Interviewer: The target is the Na+-translocating membrane potential-generating system MpsC domain-containing protein, from Bacteria candidate phyla.

Its sequence is: MMTKGQAEAKIGEIFVKYEKRDTGLGAAEVKAYFIKDAVYVRMKGVLTHQEKTLSETKDGRFEIKILRAKQLDISRGALVKEIEEALKAKVMSVHTDISGNTGDRVFVLVMDKIIDTGF

The starting minibinder is: QYDIDDLSREELEELAERYRALLARLRRAKREGEEPDDAAFFIEIFILYARITRAAARLGGDEDFAFFDIDDEDWELLAEFIEKAAERENQ

The predicted pose of the binder on its target:
Amino acid sequence: MMTKGQAEAKIGEIFVKYEKRDTGLGAAEVKAYFIKDAVYVRMKGVLTHQEKTLSETKDGRFEIKILRAKQLDISRGALVKEIEEALKAKVMSVHTDISGNTGDRVFVLVMDKIIDTGF
Amino acid sequence: QYDIDDLSREELEELAERYRALLARLRRAKREGEEPDDAAFFIEIFILYARITRAAARLGGDEDFAFFDIDDEDWELLAEFIEKAAERENQ
């Protein structure tokens, strides 16, 4: 049985695991919060060296978003399954973006219920 | 089934206008000293932005949509407000 904060940290660790699988890097920091039926996760320091070079232009920053969207399409099923098992709740939608300027990546998962008990 | 949008160019432009209008309202509230405290509201704004960005990526980076990259200050503002509000709720 875990506290809300412990469950939030476990969710953050799952996201860093998938980030590391996709890029070979983890994240310098991860924060996760349960906000009613949403799971919010922010990872910092996720840009690869190649992406840092691309981030110098607006077009390059958009290309980073395209690449990360394609990576997510590959890993989405496995990631979602782990989150659903950890929270005992169903993921209804996944929303994400990455900033080439800050090196932060955010996920918002909308769940089928409020995440405040039963960890 | 996950929420994956197939938006037309017209629908995407309408969402982008809504997003910009919501951000403008947020910036005005910040300037007037009205600090928002509802993390769910900021989550909804982020979801709208993420849908716009995802749809633009599916259109193949059409040059008309290449400028959909959100201003970095706005991106950080949304994240900061979400986390600040969420941490208050947890305290």

Every structure and effect on binding here is computed rather than measured.

Is the target predicted to be bound less tightly after Tyr2→His, Phe46→Leu and Ala56→Gly? The binder's loop residue Tyr2 touches target Arg76 and Val80; in helix 2, Phe46 covers target Thr96, Val106 and Val108, and Ala56 meets target Phe62.

Designer: No, equally tightly, by prediction. His2 and Gly56 make little contact, while Leu46 rests on target Tyr40, Val106 and Val108, suggesting that another hydrophobic side chain can serve there. The starting design remains the running best.

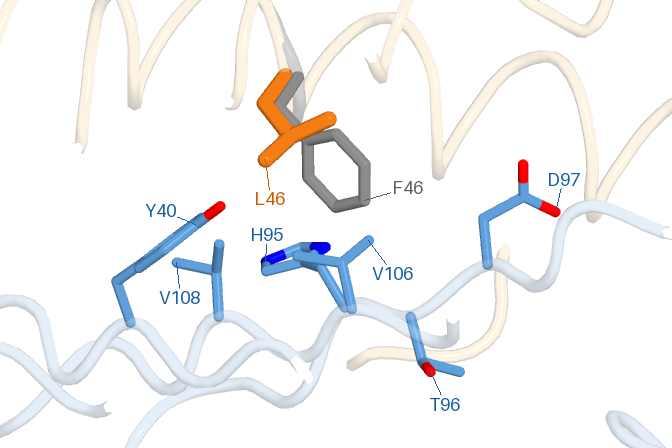
Phe46→Leu near target Tyr40, Val106 and Val108, with the old side chain gray, the new one orange and target residues blue. In every panel, a dashed line is a polar contact in that particular model; the description keeps to bonds found in a majority of the models.

Interviewer: Assess whether Tyr2→Glu with Phe46→Asn, at two of those same sites, damages predicted binding.

Designer: It does; predicted binding suffers. Glu2 meets target Ser93, and Asn46 only grazes target Tyr40, Val106 and Val108. A short amide probably covers that hydrophobic patch poorly, though either mutation could contribute.

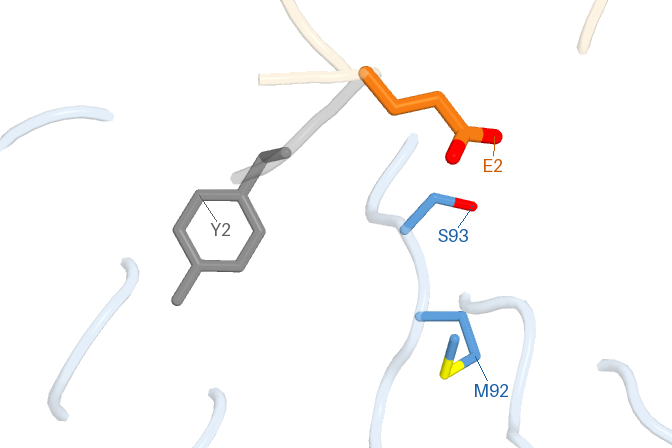
Tyr2→Glu near target Met92 and Ser93, with the old binder overlaid on the new pose.

Interviewer: Binder Ala39 touches target Ile35, and Trp75 in helix 4 hydrogen-bonds to target Asp97. Does the Ala39→Pro, Phe46→His and Trp75→Phe variant retain less modelled affinity than the running best?

Designer: Yes, it is predicted to retain less. Pro39 keeps its contact, Phe75 stays against the target without the hydrogen bond, and His46 holds only target Val106. Polarity at 46 is a plausible cause, but is not isolated.

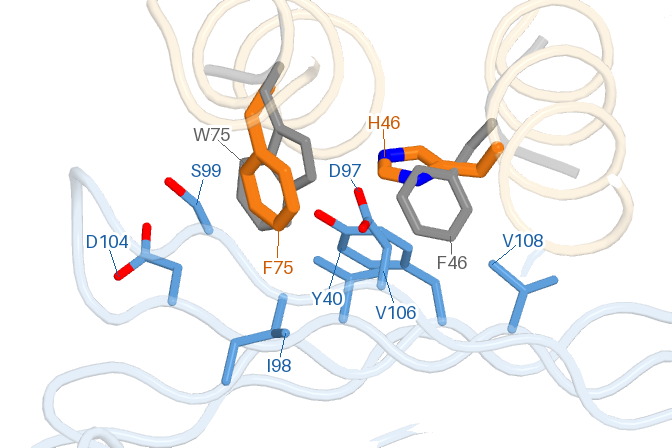
Trp75→Phe and Phe46→His near target Asp97, Val106 and Val108.

Interviewer: How would computed binding shift with Phe46→Pro, Arg51→His and Phe67→Arg? Binder Arg51 leans on target His95, while Phe67 in helix 3 has no lasting contact.

Designer: It is expected to weaken. Pro46 reaches only target Val108, His51 scarcely meets target His95, and Arg67 stays free. Proline probably covers too little and may distort helix 2.

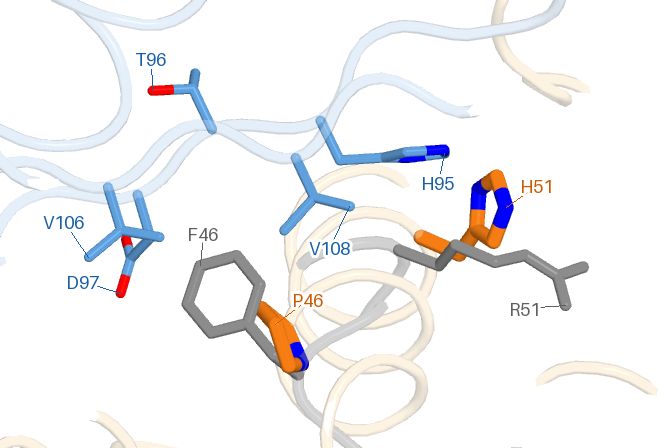
Phe46→Pro and Arg51→His near target His95, Val106 and Val108.

Interviewer: Evaluate Asp3→Glu with Ala39→Tyr: a predicted better binder, worse binder, or equivalent? Asp3 skims target Arg76 and the strand around Val94, and Ala39 sits on target Ile35.

Designer: Equivalent, as modelled. Glu3 has no stable partner, while Tyr39 touches target Ile35 and Lys36. Binder Ile43 loses target Ile35 and Tyr40, perhaps offsetting any gain.

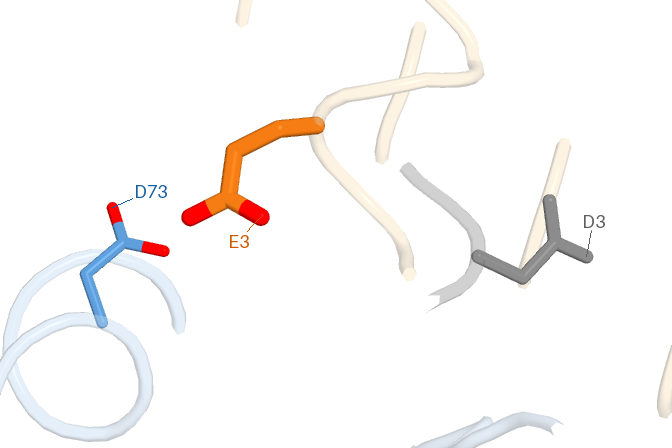
Asp3→Glu near target Asp73, with the old binder overlaid on the new pose.

Interviewer: In helix 2, Ala40 touches target Lys36, and Ile47 spans target His95 and Val108. Is Ala40→Gly with Ile47→Trp better, worse, or the same as the running best?

Designer: Worse, by prediction. Gly40 merely brushes target Ile35, and Trp47 keeps only target His95. The large ring may fit badly, or glycine may loosen the helix.

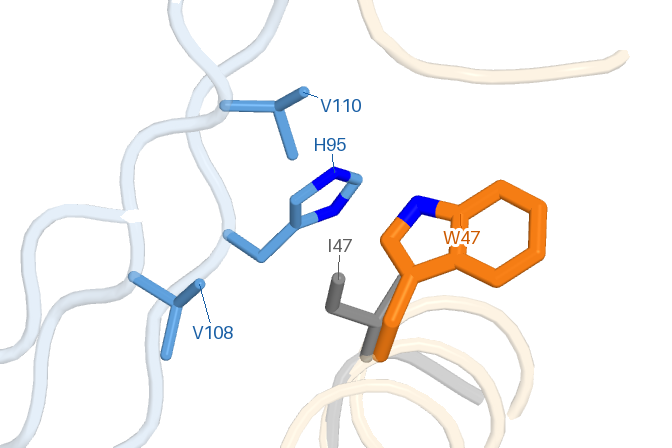
Ile47→Trp near target His95, Val108 and Val110.

Interviewer: Is the target expected to be bound less tightly after Ile47→Thr, Phe67→Met and Glu87→Tyr? Glu87, in helix 4, hydrogen-bonds to target Tyr33.

Designer: No, about as tightly, as modelled. Thr47 touches only target His95, and neither Met67 nor Tyr87 settles against the target. So both the hydrogen bond and position 47's reach to target Val108 appear dispensable.

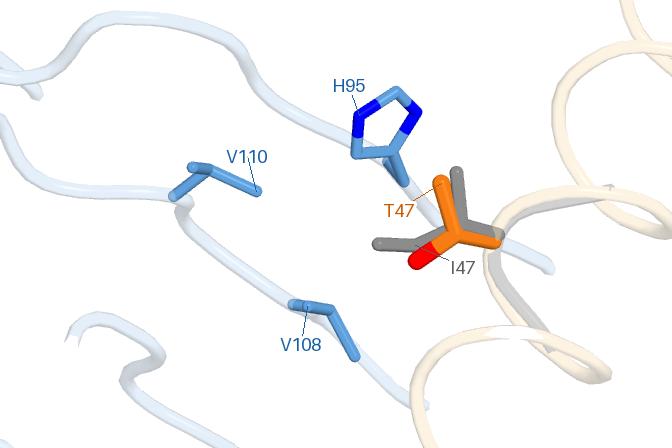
Ile47→Thr near target His95, Val108 and Val110.

Interviewer: Assess whether Ala39→Lys, Ala40→Leu and Tyr49→Phe damage predicted binding. The alanines meet target Ile35 and Lys36, and Tyr49, further along helix 2, hydrogen-bonds to target Asp97.

Designer: They do; computed binding suffers. All three keep their neighbours, but Phe49 lacks the hydroxyl for that bond. This loss may matter, as may the added bulk at 39 and 40.

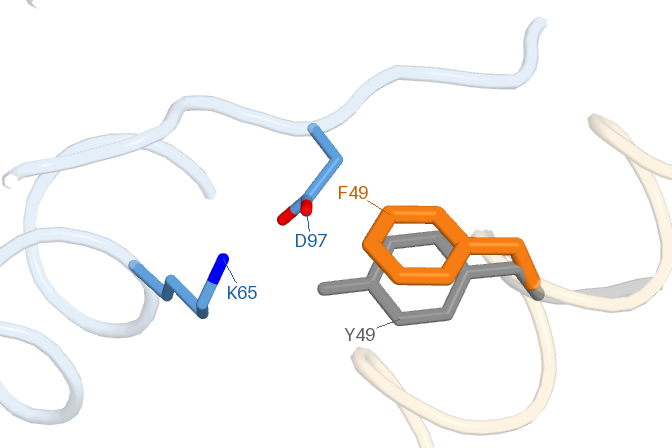
Tyr49→Phe near target Lys65 and Asp97.

Interviewer: Binder Ile43 nestles among target Ile35, Tyr40 and Val108, and binder Glu76 touches target Thr102. Does the Ile43→Tyr and Glu76→Asp variant retain less computed affinity?

Designer: Yes, predicted affinity is lower. Tyr43 reaches target Ala38 and hydrogen-bonds to Asp37 but leaves Tyr40, while binder Asp76 sits near target Asp104. Poorer hydrophobic fit and charge repulsion are both plausible.

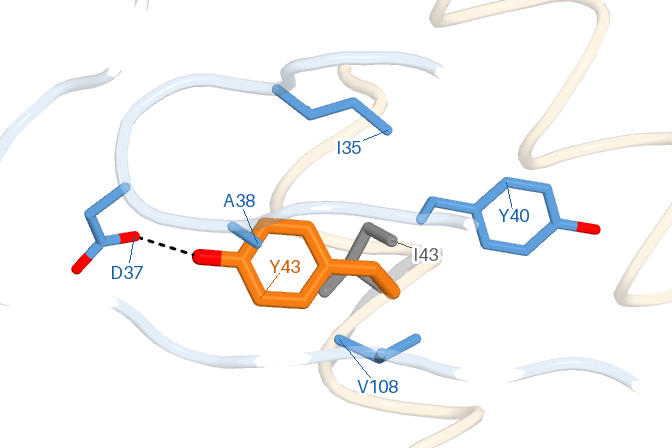
Ile43→Tyr near target Ile35, Asp37, Tyr40 and Val108.

Interviewer: How would modelled binding shift with Arg51→Gln, beside target His95, and Ala86→Leu, where helix 4 meets target Tyr33 and Ile35?

Designer: No shift is predicted. Both new side chains keep the same partners, so the larger leucine apparently finds little more to cover.

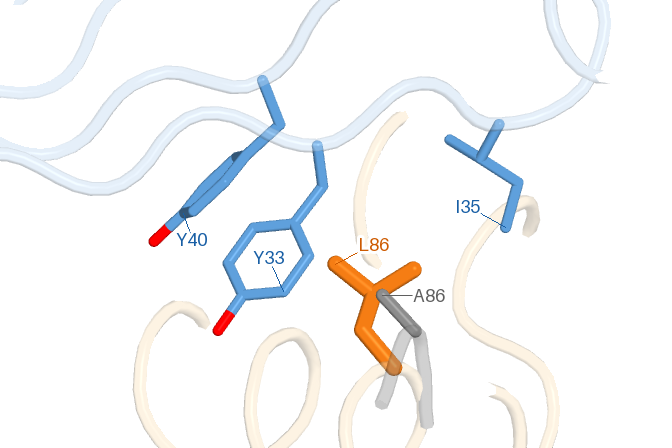
Ala86→Leu near target Tyr33, Ile35 and Tyr40.

Interviewer: Evaluate Ile47→Tyr, Asp69→Asn and Glu87→Lys: better, worse, or equivalent? Ile47 touches target His95 and Val108, loop residue Asp69 grazes target Lys58, and Glu87 bonds to target Tyr33.

Designer: A far worse binder, by prediction. Tyr47 keeps only target His95, Asn69 makes little contact, and Lys87 lies close to target Lys31. An oversized ring and neighbouring positive charges may compound each other.

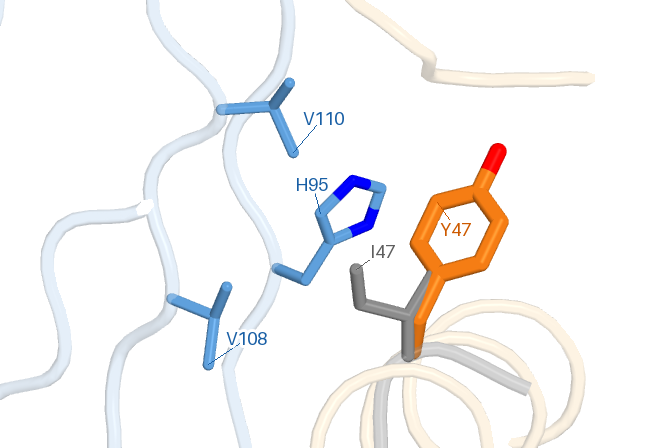
Ile47→Tyr near target His95, Val108 and Val110.

Interviewer: Is the Asp3→Gly, Arg51→Gln and Ala79→Gly variant better, worse, or the same? Asp3 makes glancing contacts, Arg51 meets target His95, and Ala79 in helix 4 skims target Tyr40 and Arg42.

Designer: The same, as computed. The new residues make faint contact at most. Binder Arg54 also loses its salt bridge to target Asp73, suggesting that this pairing contributes little.

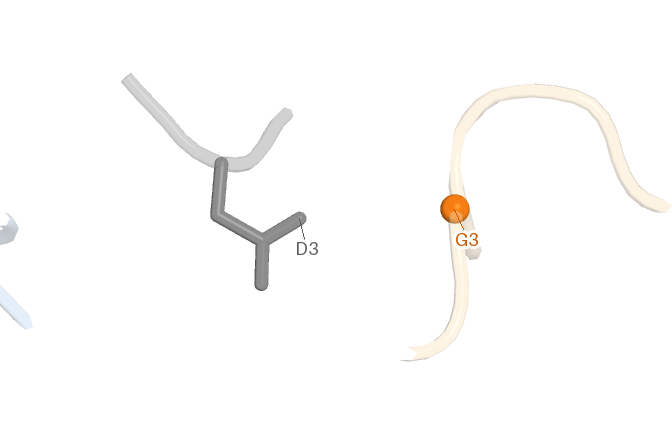
Asp3→Gly, with the old binder overlaid on the new pose.

Interviewer: Is the target predicted to be bound less tightly after Thr53→Ser and Trp75→Phe? Thr53 in helix 2 touches target Lys65; Trp75 bonds to target Asp97 and lies over Ser99 and Asp104 through Val106.

Designer: No, more tightly, by prediction, and this becomes the running best. Ser53 now hydrogen-bonds to target Asp97, while Phe75 keeps tryptophan's neighbours and adds target Ile98. Serine may replace the bond that the ring gives up, but neither mutation can be credited alone.

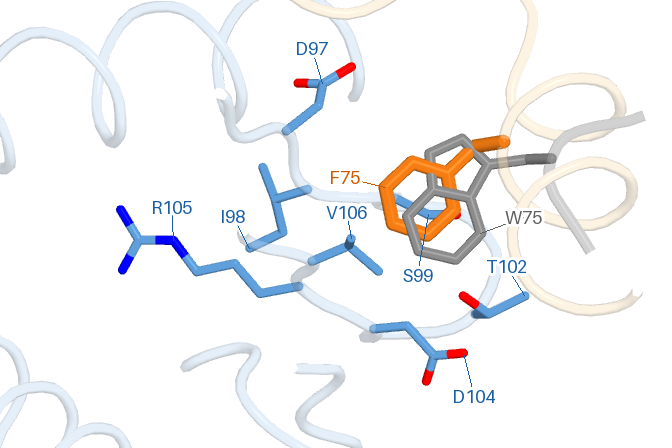
Trp75→Phe near target Asp97, Ile98, Ser99 and Val106.

Interviewer: On that new background, assess whether Ala39→Gln and Phe46→Gln damage computed binding. The old residues touch target Ile35 and the Val106 and Val108 pair, respectively.

Designer: They do; predicted binding suffers greatly. Both glutamines keep those partners, although binder Ile43 loses target Val108. The likely problem is an amide against valines, which offer it no side-chain hydrogen bonds in exchange for shedding water.

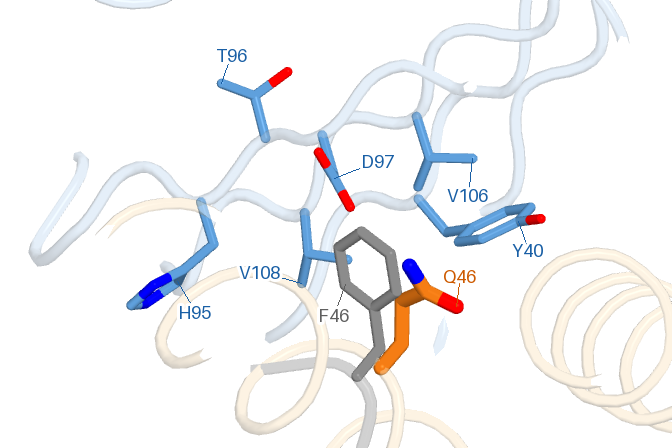
Phe46→Gln near target Tyr40, Val106 and Val108.

Interviewer: Does the Ile47→Val, Arg54→Asn and Ala57→Leu variant retain less predicted affinity? Along helix 2, Ile47 meets target His95 and Val108, Arg54 pairs with target Asp73 near Arg76, and Ala57 touches target Ile66.

Designer: No, modelled affinity is about the same. Val47 keeps target His95, Leu57 moves onto target Phe62 and Lys65, and Asn54 disengages. Losing an attraction and a repulsion together may even out.

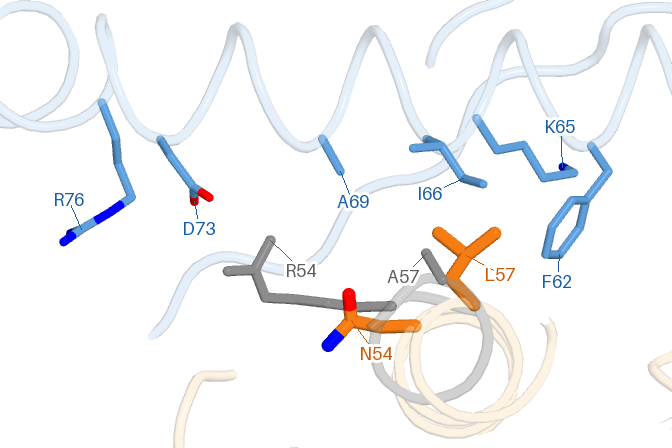
Ala57→Leu and Arg54→Asn near target Phe62, Lys65, Asp73 and Arg76.

Interviewer: How would predicted binding shift with Phe46→Trp, Gly61→Ser and Glu80→Ala? Phe46 covers the target's valines, loop residue Gly61 brushes target Phe62, and Glu80 has no regular partner.

Designer: It is expected to hold steady. Trp46 covers the same valines and reaches target Asp97, while Ser61 and Ala80 stay clear. Hydrophobic coverage seems to matter more than exact shape at 46.

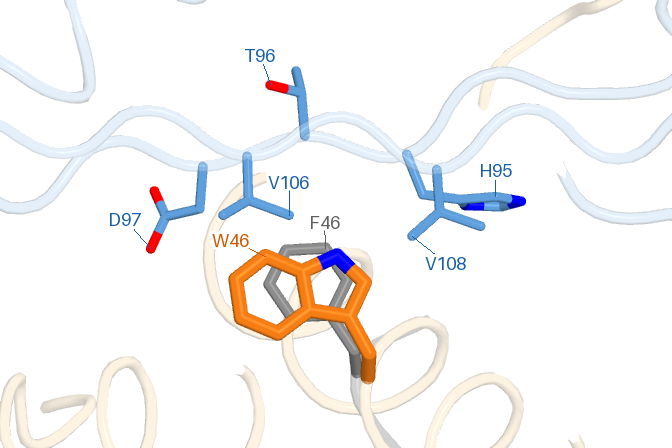
Phe46→Trp near target Asp97, Val106 and Val108.

Interviewer: Evaluate Tyr49→Asp with Ala79→Pro: better, worse, or equivalent? Tyr49 now hydrogen-bonds to target Lys65 and Asp97, and Ala79 touches target Arg42.

Designer: Equivalent, by prediction, although Asp49 loses those bonds and faces the like-charged target Asp97, and Pro79 makes only light contact. A new salt bridge from binder Asp71 to target Arg61 may compensate, but the contacts don't fully explain this tolerance.

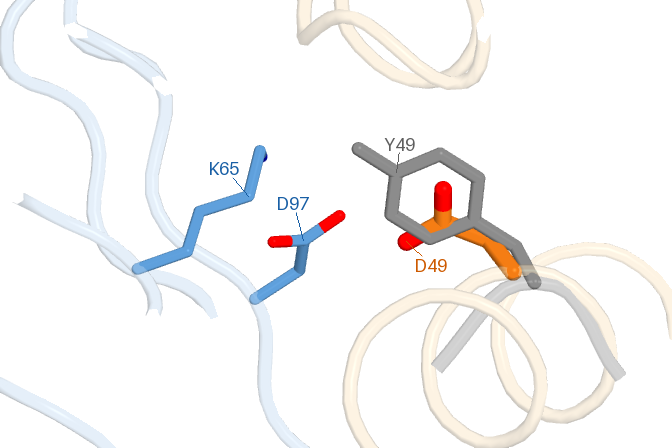
Tyr49→Asp near target Lys65 and Asp97.

Interviewer: In the binder's loops, Asp3 grazes target Arg76 and Asp69 forms a salt bridge with target Lys58. Is Asp3→Arg with Asp69→Trp better, worse, or the same?

Designer: The same, in the model. Arg3 finds no lasting partner, and Trp69 only skims target Lys58 and Phe62. That salt bridge appears to add little.

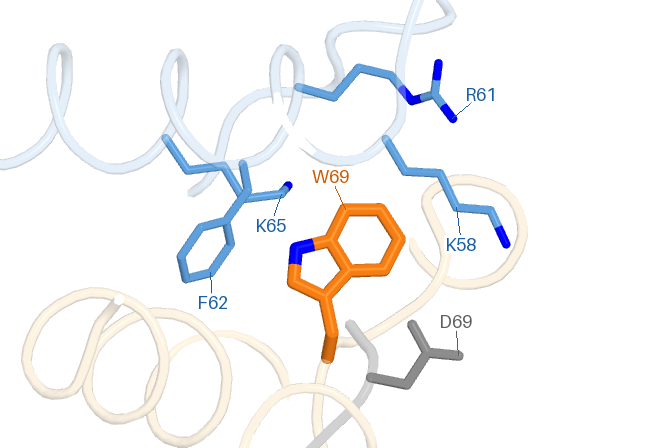
Asp69→Trp near target Lys58, Arg61, Phe62 and Lys65.

Interviewer: Is the target expected to be bound less tightly after Asp62→Lys, Phe67→Tyr and Glu87→Phe? The first two, in helix 3, lack stable contacts, while Glu87 hydrogen-bonds to target Tyr33.

Designer: No, tighter binding is predicted, making this the running best. Lys62 forms a salt bridge with target Glu63 and lies against target Asp59 and Phe62, while binder Phe65 gains target Lys65 and Ile66. Tyr67 stays free, and Phe87 hardly reaches target Tyr33. Charge reversal beside an acidic patch is the likeliest explanation, though it is not isolated.

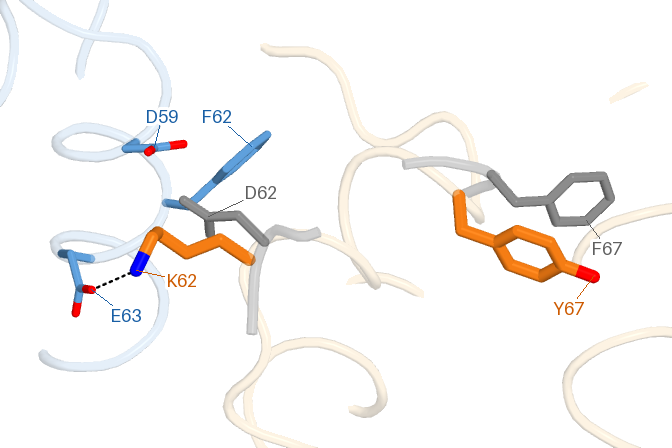
Asp62→Lys and Phe67→Tyr, shown with target Asp59, Phe62 and Glu63.

Interviewer: Which design is best overall?

Designer: That one, carrying Thr53→Ser, Asp62→Lys, Phe67→Tyr, Trp75→Phe and Glu87→Phe. It is predicted to bind far better than the start, with a confidently modelled interface.

Its sequence is: QYDIDDLSREELEELAERYRALLARLRRAKREGEEPDDAAFFIEIFILYARISRAAARLGGKEDFAYFDIDDEDFELLAEFIEKAAFRENQ

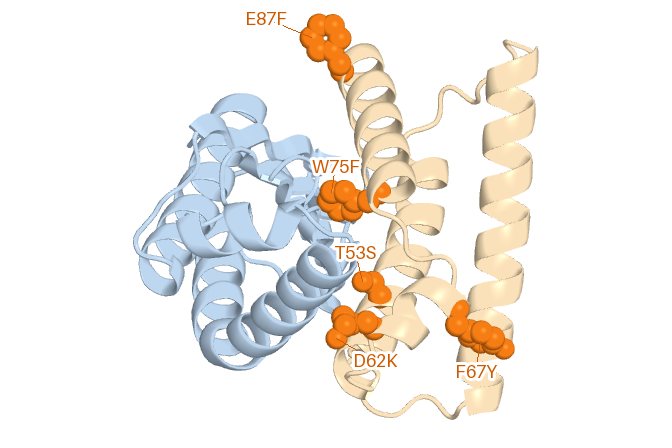
The final complex, with the target pale blue, the binder pale orange and side chains that differ from the start as orange spheres.

Interviewer: What does this target want from a binder?

Designer: The predictions favor hydrophobic coverage of its strands: binder Ile43 against target Ile35, Tyr40 and Val108, and Phe, Leu or Trp at 46 over target Val106 and Val108. Position 47, beside target His95, suits a compact Ile, Val or Thr.

They also favor binder Ser53 together with Phe75 around target Asp97, and a positive Lys62 facing target Glu63, with binder Phe65 against the same target helix. Binder Glu83 bonds to target Tyr40 and Arg42 in both the starting and final designs, though no variant tests it.

The predictions argue against polar residues or proline at 46, large rings at 47 and, more tentatively, tyrosine at 43 or like charges beside target Lys31 and Asp104. Because every variant combines mutations, each of these preferences remains an inference.